A tryptophan, flanked by aliphatic side chains and lying near an exposed strand edge, marks the binding site considered here on a BspA family leucine-rich repeat surface protein from an unclassified Spiroplasma. Its partner is a 63-residue minibinder. All structures are models, and every effect on binding is predicted by evaluating their interfaces, not measured.

Target sequence: MSKTNVYQKIVLKRVAIPDLSKWNVEKVIDMRSMFAGAEKFNQDLSDWDTSNVKDMNFMFYDAKKFNQDLSVWKVEKVIEYIDFFWNSGVTDIKKMPKFNN

Starting binder: PKKTRIVEGRAKNEGAFIAAVIRTMRQAVAEMKDPDQEIELDVYPTIDEDDGTVDYRIRYEVN

Here is the predicted structure of the unmutated complex.
Amino acid sequence: MSKTNVYQKIVLKRVAIPDLSKWNVEKVIDMRSMFAGAEKFNQDLSDWDTSNVKDMNFMFYDAKKFNQDLSVWKVEKVIEYIDFFWNSGVTDIKKMPKFNN
Amino acid sequence: PKKTRIVEGRAKNEGAFIAAVIRTMRQAVAEMKDPDQEIELDVYPTIDEDDGTVDYRIRYEVN
């Protein structure tokens, strides 16, 4: 059998998403809308390995409290990033990932 | 009385599965009304090692 089953339990407490900063996302290709509308989310994701991501469209769209510095993200493979920080808590353009033009 | 939520799907790859887990966590948090409430997500992925697809079931209970 070439199938693998891996059970996991995630505990959610007090109207908050668990700390995602240490999650291994190196194999993620598609982050489209991942935190869209996450109005209370403000975790430091600067340590995420984004080097294989191709789509970041709407990733923090309407993430109204999100204000983290993502300028260190590796975004060389990102081809779509429409409205990445639209209506988010980020007001400093220097915190934007350095997307390809 | 508690209600059981079941989220099932087939993710085309590991990244899509991670996004589904995050989306399900956001959904469960949005359903919490009591500040002391705790929700446990039981996550059951089945990974096809040949093509990388992930069949998954995520189960949790809400008030």
């Amino acid at each position: 059998m070439s199938k693998t089953n891996v059970y996991q339990k995630i505990v959610l407490k007090r109207v908050a998403i668990p700390d995602l900063s240490k999650w291994n996302v190196e194999k993620v290709i598609d982050m489209r809308s991942m935190f869209a509308g996450a109005e209370k989310f403000n975790q430091d994701l600067s340590d995420w390995d984004t080097s294989n991501v191709k789509d970041m469209n709407f990733m923090f769209y309407d993430a109204k409290k999100f204000n983290q510095d993502l300028s260190v993200w590796k975004v060389e493979k990102v081809i779509e990033y429409i409205d990445f920080f639209w209506n988010s808590g980020v007001t400093d353009i220097k915190k934007m990932p350095k997307f390809n033009n | 009385p508690k209600k059981t939520r079941i989220v099932e799907g087939r993710a085309k790859n590991e990244g899509a599965f991670i996004a589904a887990v995050i989306r399900t966590m956001r959904q469960a948090v949005a359903e919490m009304k009591d500040p002391d409430q705790e929700i446990e997500l039981d996550v059951y992925p089945t990974i096809d090692e040949d093509d990388g697809t992930v069949d998954y079931r995520i189960r949790y209970e809400v008030n």

The binder's first helix lies against the target's Trp23 and its hydrophobic neighbours, while an extended segment pairs with the target backbone from Ser2 to Leu12. Substitutions always refer to the binder. Each variant is built on and compared with the incumbent, the best design at that point, which remains in place unless outranked.

Ala19Gln + Glu49Ser alters a helix residue that grazes the target's Met34 and a strand residue hydrogen-bonded to its Ser2 and Thr4. The variant ranks worse. No reliable binding arrangement emerges, so neither substitution can be singled out.

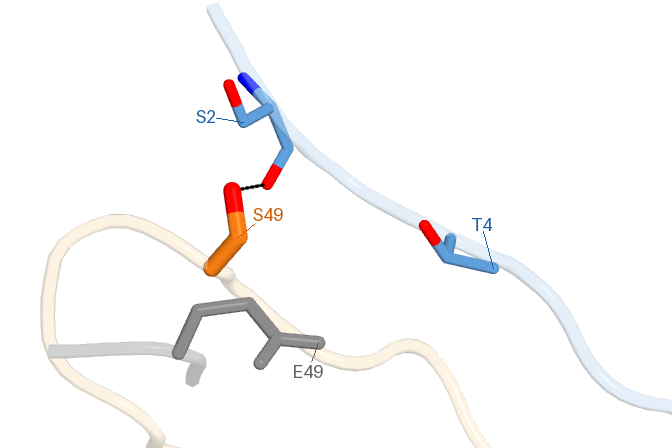
Glu49Ser is shown near Ser2 and Thr4, with the old side chain gray, the new one orange and target residues blue. Each close-up shows one of several predicted models, with close polar atoms joined by dashes; the description keeps to bonds found in a majority of the models.

Met25Glu + Arg26Ile changes adjacent helix positions. Met25 rests against the target's Ile10, Leu12, Pro18 and Trp23, and Arg26 touches its Ala38 and bonds to its Ala36 backbone. The calculation disfavors the pair. Placement of the binder becomes uncertain, plausibly because a carboxylate is costly to bury among Met25's nonpolar partners, although Ile26 may contribute.

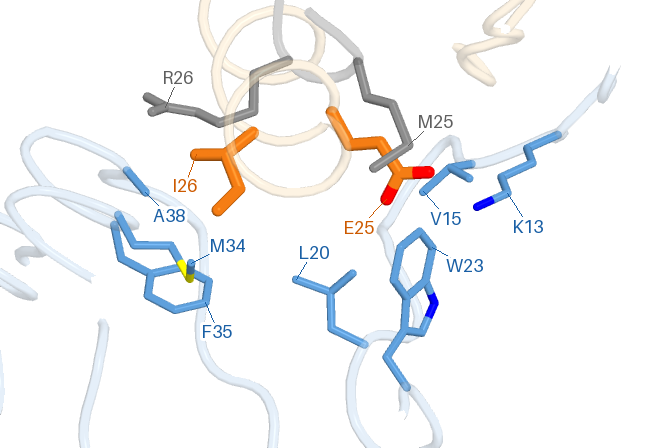
Met25Glu and Arg26Ile are shown with the target's Leu20, Trp23, Met34, Phe35 and Ala38.

In Asp42Glu + Glu49Lys, the strand aspartate bonded to the target's Tyr7 is lengthened, and the charge beside its Ser2 and Thr4 is reversed. The ranking is essentially unchanged. Glu42 touches the target's Tyr7 and Lys9, while Lys49 keeps only the backbone bond to Ser2, suggesting that neither original side-chain hydrogen bond is essential.

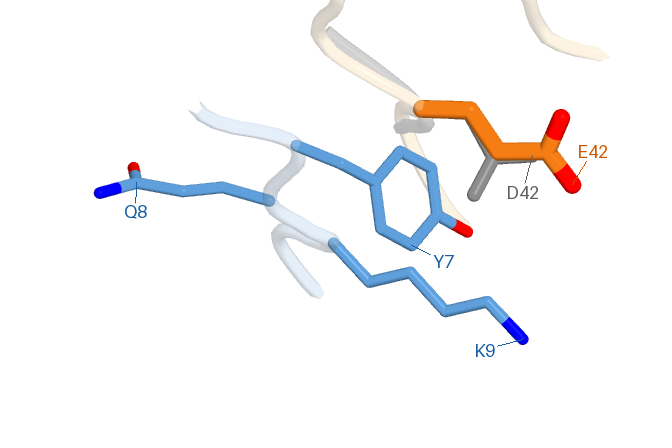
Asp42Glu is shown beside the target's Tyr7, Gln8 and Lys9.

Ala19Glu + Asp42Arg introduces an acid near the target's Met34 and a base at its Tyr7. Predicted affinity falls, and the model cannot settle on a complex. Arginine might repel the target's Lys9, or glutamate might fit poorly at position 19; the two effects are not separable.

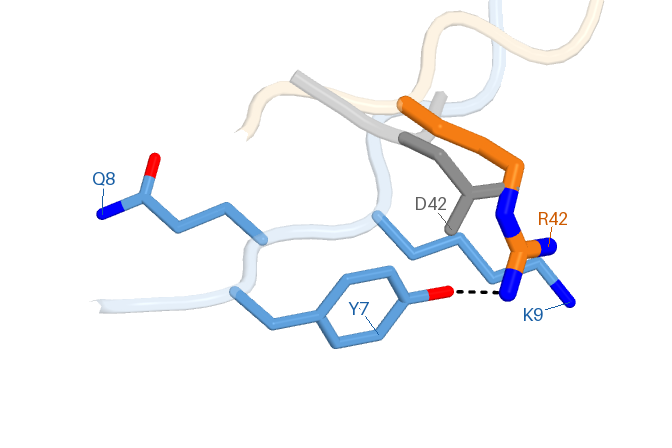
Asp42Arg is shown with the target's Tyr7, Gln8 and Lys9.

Asp42Gln alone removes the charge from that same Tyr7 contact. The calculation is indifferent. Gln42 still lies against the tyrosine without the hydrogen bond, so an acid appears dispensable here.

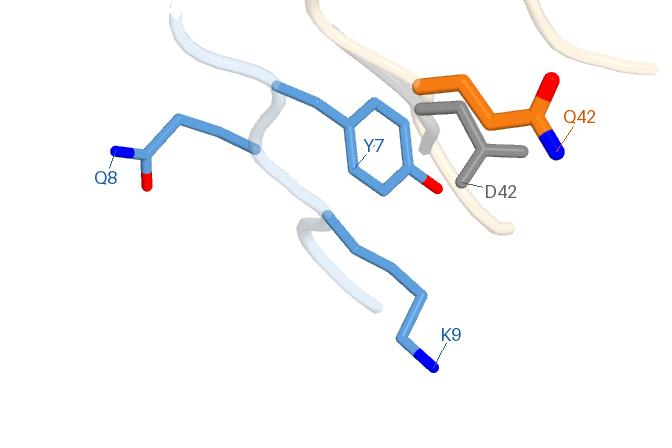
Asp42Gln is shown alongside target residues Tyr7 to Lys9.

Ala19Ser + Arg26Glu places a hydroxyl near the target's Met34 and reverses the charge that meets its Ala36 and Ala38. This variant ranks worse and has no dependable modelled interface. Glutamate cannot donate arginine's hydrogen bond to a backbone carbonyl, which may matter, but the serine could also be responsible.

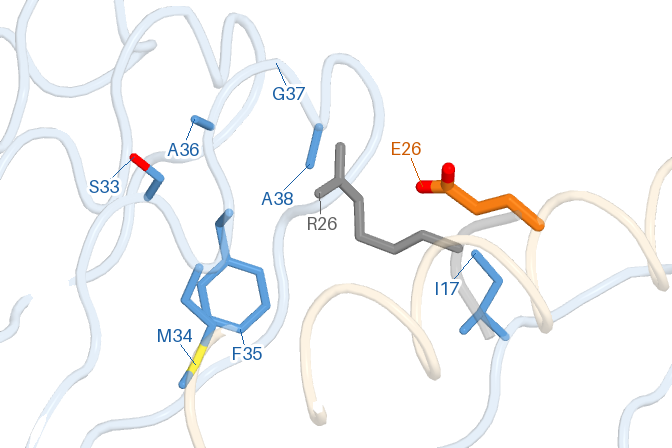
Arg26Glu is shown with the target's Ile17 and Ser33 to Ala38.

Pro35Asp + Leu41Met combines a loop position skimming the target's Arg14 with a strand position that touches its Leu12 and pairs with the Ile10 backbone. The calculation favors it, and it becomes the incumbent. Asp35 forms a salt bridge with Arg14 and contacts the target's Val15, while Met41 keeps the pairing and lies against both Ile10 and Leu12. Charge complementarity and fuller hydrophobic contact are both credible explanations.

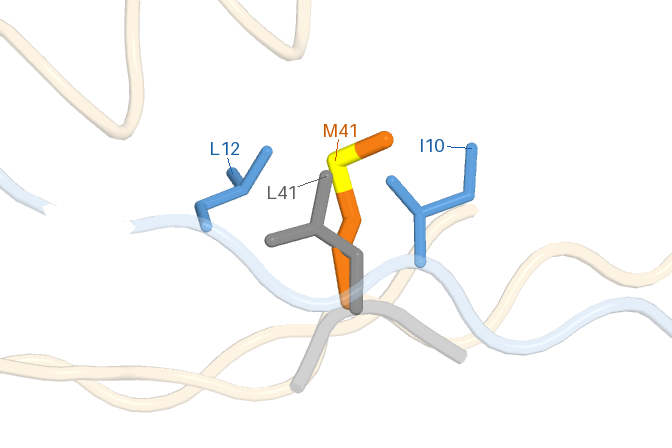
Leu41Met is shown with the target's Ile10 and Leu12.

Pro45Ser replaces a loop residue that contacts the target's Val6 through both packing and a backbone bond. Predicted affinity holds steady. Serine retains only the backbone bond, implying that the proline ring contributes little.

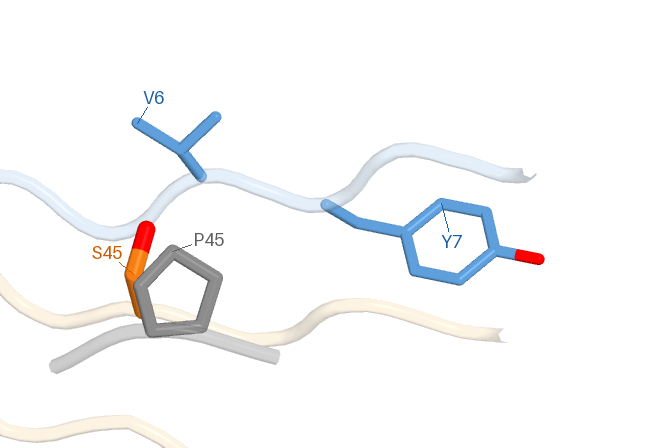
Pro45Ser is shown near the target's Val6 and Tyr7.

Glu38Met + Pro45Trp changes the strand residue lying over the target's Val11 and Lys13 and enlarges the one at its Val6. The pair is disfavored by the calculation. Met38 keeps the same partners and Trp45 additionally reaches the target's Gln8, but elsewhere the binder's Arg23 and Gln37 lose hydrogen bonds to the target backbone. The added bulk may disturb the fit.

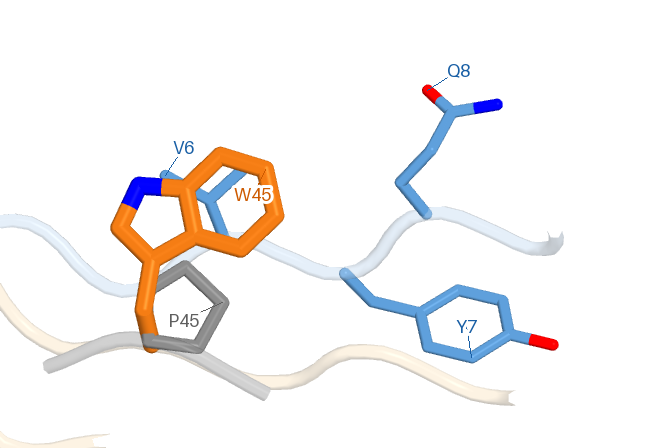
Pro45Trp is shown with the target's Val6, Tyr7 and Gln8.

Ile18Arg + Glu38Asp + Val43Glu + Tyr44Asp spans helix, strand and loop. The original residues touch, respectively, the target's Trp23 and Val28, Val11 and Lys13, Ile10, and Tyr7; Val43 also pairs with the Gln8 backbone. Predicted affinity falls sharply, leaving no trustworthy pose. Exchanging several hydrophobic contacts for charges probably accounts for this, though individual contributions are unknown.

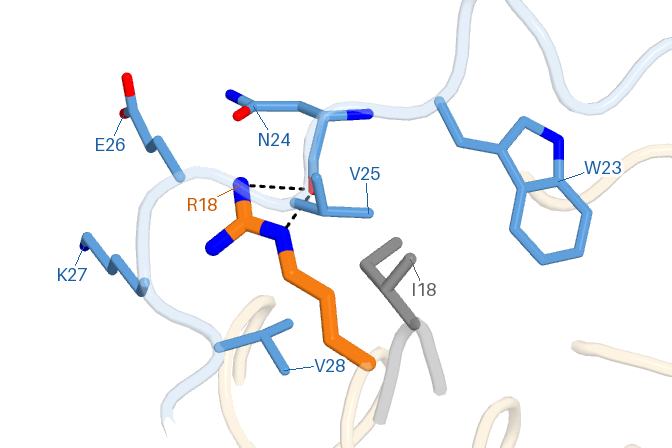
Ile18Arg is shown with target residues Trp23 to Val28.

Arg26Met replaces the helix arginine, which now bonds to the target's Met34 and Ala36 backbone and touches its Phe35 and Ala38. The variant ranks far better and becomes the incumbent. Met26 gives up those hydrogen bonds and settles against the target's Phe35 and Phe41. A flexible, uncharged side chain likely suits this aromatic pocket and avoids the cost of desolvating arginine. The earlier isoleucine came with Met25Glu, so it does not establish whether other hydrophobic residues would serve.

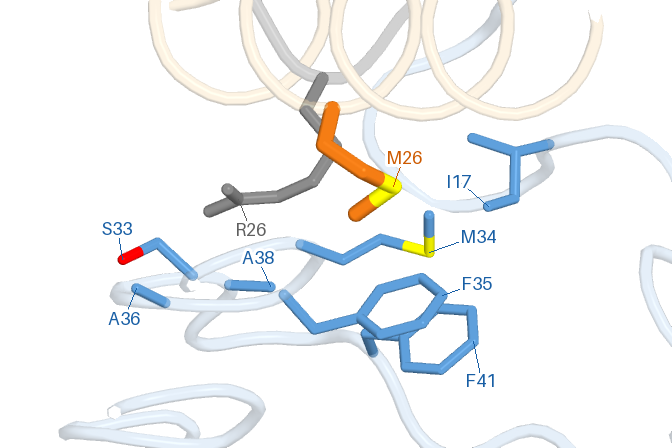
Arg26Met is shown with the target's Met34, Phe35, Ala36, Ala38 and Phe41.

Asp42Pro + Thr46Asp removes an aspartate engaging the target's Tyr7 and Lys9 and a loop threonine contacting its Lys3 and Asn5. The ranking stays about level. Pro42 makes only marginal contact and Asp46 none that persists, while backbone bonds to the target's Val6 and Thr4 disappear. This end of the pairing may matter little, or new hydrophobic contacts elsewhere may compensate.

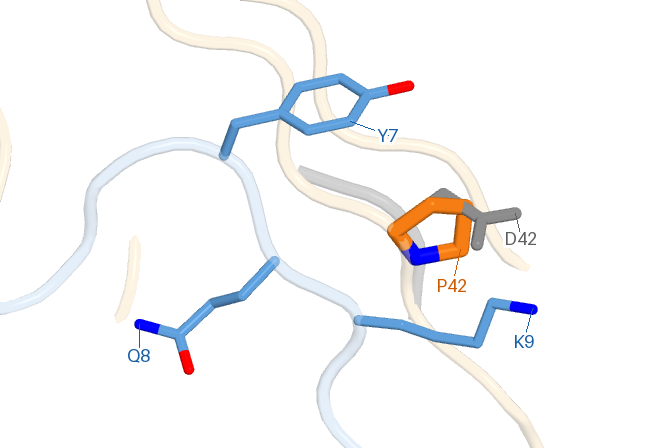
Asp42Pro is shown next to the target's Tyr7, Gln8 and Lys9.

Ala16Glu + Phe17Val + Gln37Glu + Glu49His alters two helix residues without stable target contacts, a loop residue brushing the target's Leu12 to Arg14, and the glutamate at its Ser2 and Thr4. Predicted affinity rises, and all four substitutions are carried forward. Glu16 bonds to the backbone of the target's Ile29 and Asp30, despite the latter's like charge, and Val17 meets its Thr4. Glu37 remains peripheral and His49 disengages. The new helix contacts may explain the gain, but no substitution is isolated.

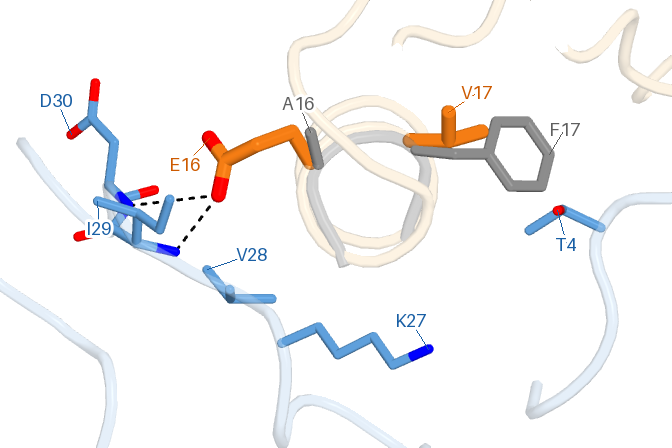
Ala16Glu and Phe17Val are shown with the target's Thr4 and Lys27 to Asp30.

Ala19Phe enlarges a helix residue that now sits against the target's Val28. It ranks worse. The ring reaches the target's Asp30, Met31 and Met34, but the binder's Asn13 and Arg23 lose hydrogen bonds to the target backbone, and its Glu16 no longer rests on Ile29. The bulk probably displaces the helix, consistent with the lower ranking of every variant that replaces this alanine.

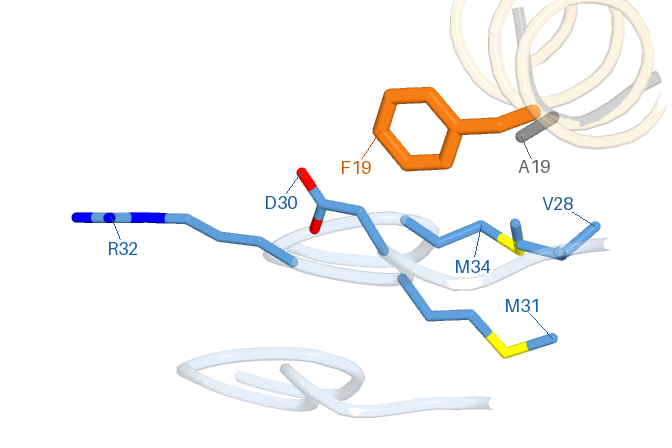
Ala19Phe is shown with the target's Val28, Asp30, Met31, Arg32 and Met34.

Glu14Val + Ile22Val + Glu38Gln + Val43Thr changes two helix and two strand residues. In the target, Glu14 bonds to Thr4; Ile22 touches Trp23, Met34, Phe35 and Trp48; Glu38 covers Val11 and Lys13; and Val43 meets Met1 and Gln8. The calculation strongly disfavors the combination. Val14 loses the Thr4 bonds, Val22 no longer reaches Trp48, Gln38 leaves Lys13, and Thr43 trades packing for another bond to the Gln8 backbone. An underfilled pocket and lost polar anchoring may both contribute.

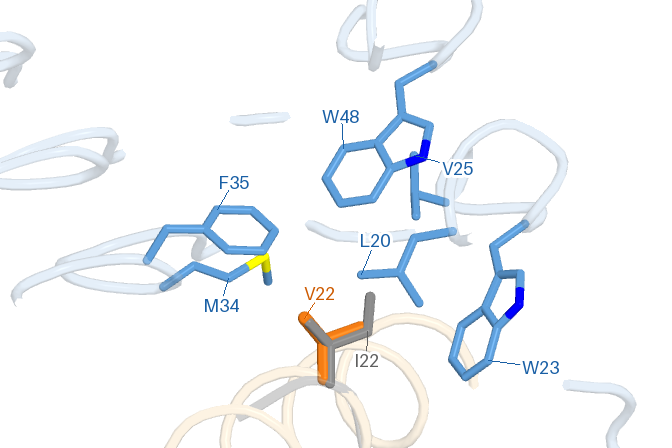
Ile22Val is shown among the target's Leu20, Trp23, Val25, Met34, Phe35 and Trp48.

Glu14Asn + Val17Gln + Glu38Tyr + Glu40Trp replaces two helix contacts with the target's Thr4, the strand residue over its Val11 and Lys13, and a salt-bridge partner of its Lys9. Predicted affinity falls. Asn14 and Gln17 largely release Thr4, and although the aromatic rings lie along the target strand, the salt bridges from binder positions 40 and 35 are lost. The added packing apparently does not offset these losses.

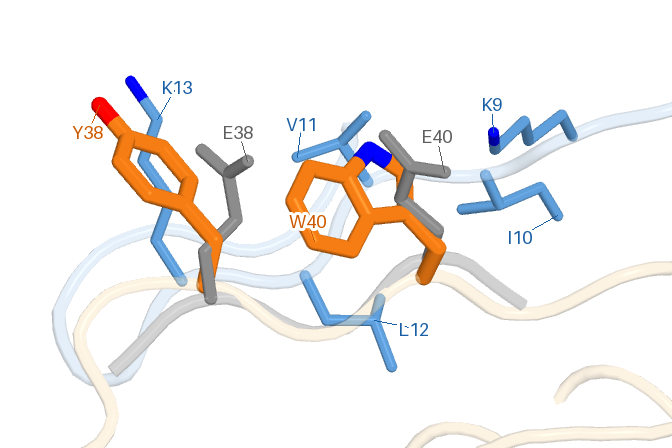
Glu38Tyr and Glu40Trp are shown along target residues Lys9 to Lys13.

The best design overall carries Ala16Glu + Phe17Val + Arg26Met + Pro35Asp + Gln37Glu + Leu41Met + Glu49His. It ranks far better than the starting binder, and its interface is predicted with confidence.

Final binder: PKKTRIVEGRAKNEGEVIAAVIRTMMQAVAEMKDDDEEIEMDVYPTIDHDDGTVDYRIRYEVN

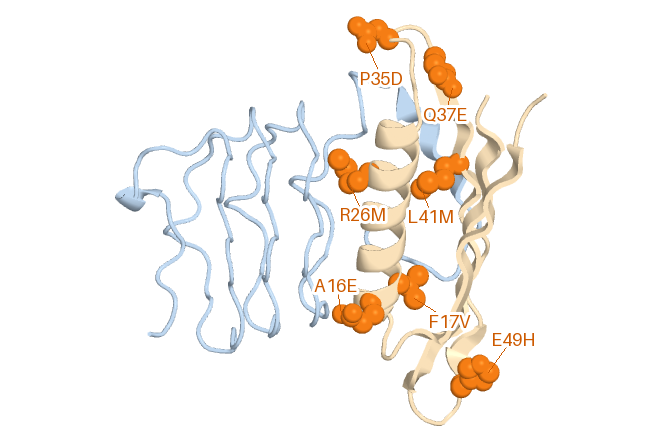
The final complex is shown with the target pale blue, the binder pale orange and side chains that differ from the start as orange spheres.

The predictions favor a helix that presents Ile22, Met25 and Met26 to the hydrophobic surface around the target's Trp23, Phe35 and Phe41, with methionine at 26 the clearest single gain and a small alanine retained at 19. Beside it, binder positions 39, 41 and 43 pair with the backbone of the target's Leu12, Ile10 and Gln8, with nonpolar side chains at 41 and 43. On evidence from combined substitutions, acids suit the rim: binder positions 35 and 40 face the target's Arg14 and Lys9, and positions 14 and 16 bond to its Thr4 and its Ile29–Asp30 backbone. Binder positions 42, 46 and 49 appear tolerant, as does serine at 45. The changes to avoid are bulk at 19 and, less certainly, charge at 18, 25 or 43, a shorter side chain at 22, and large hydrophobic groups in place of the rim acids.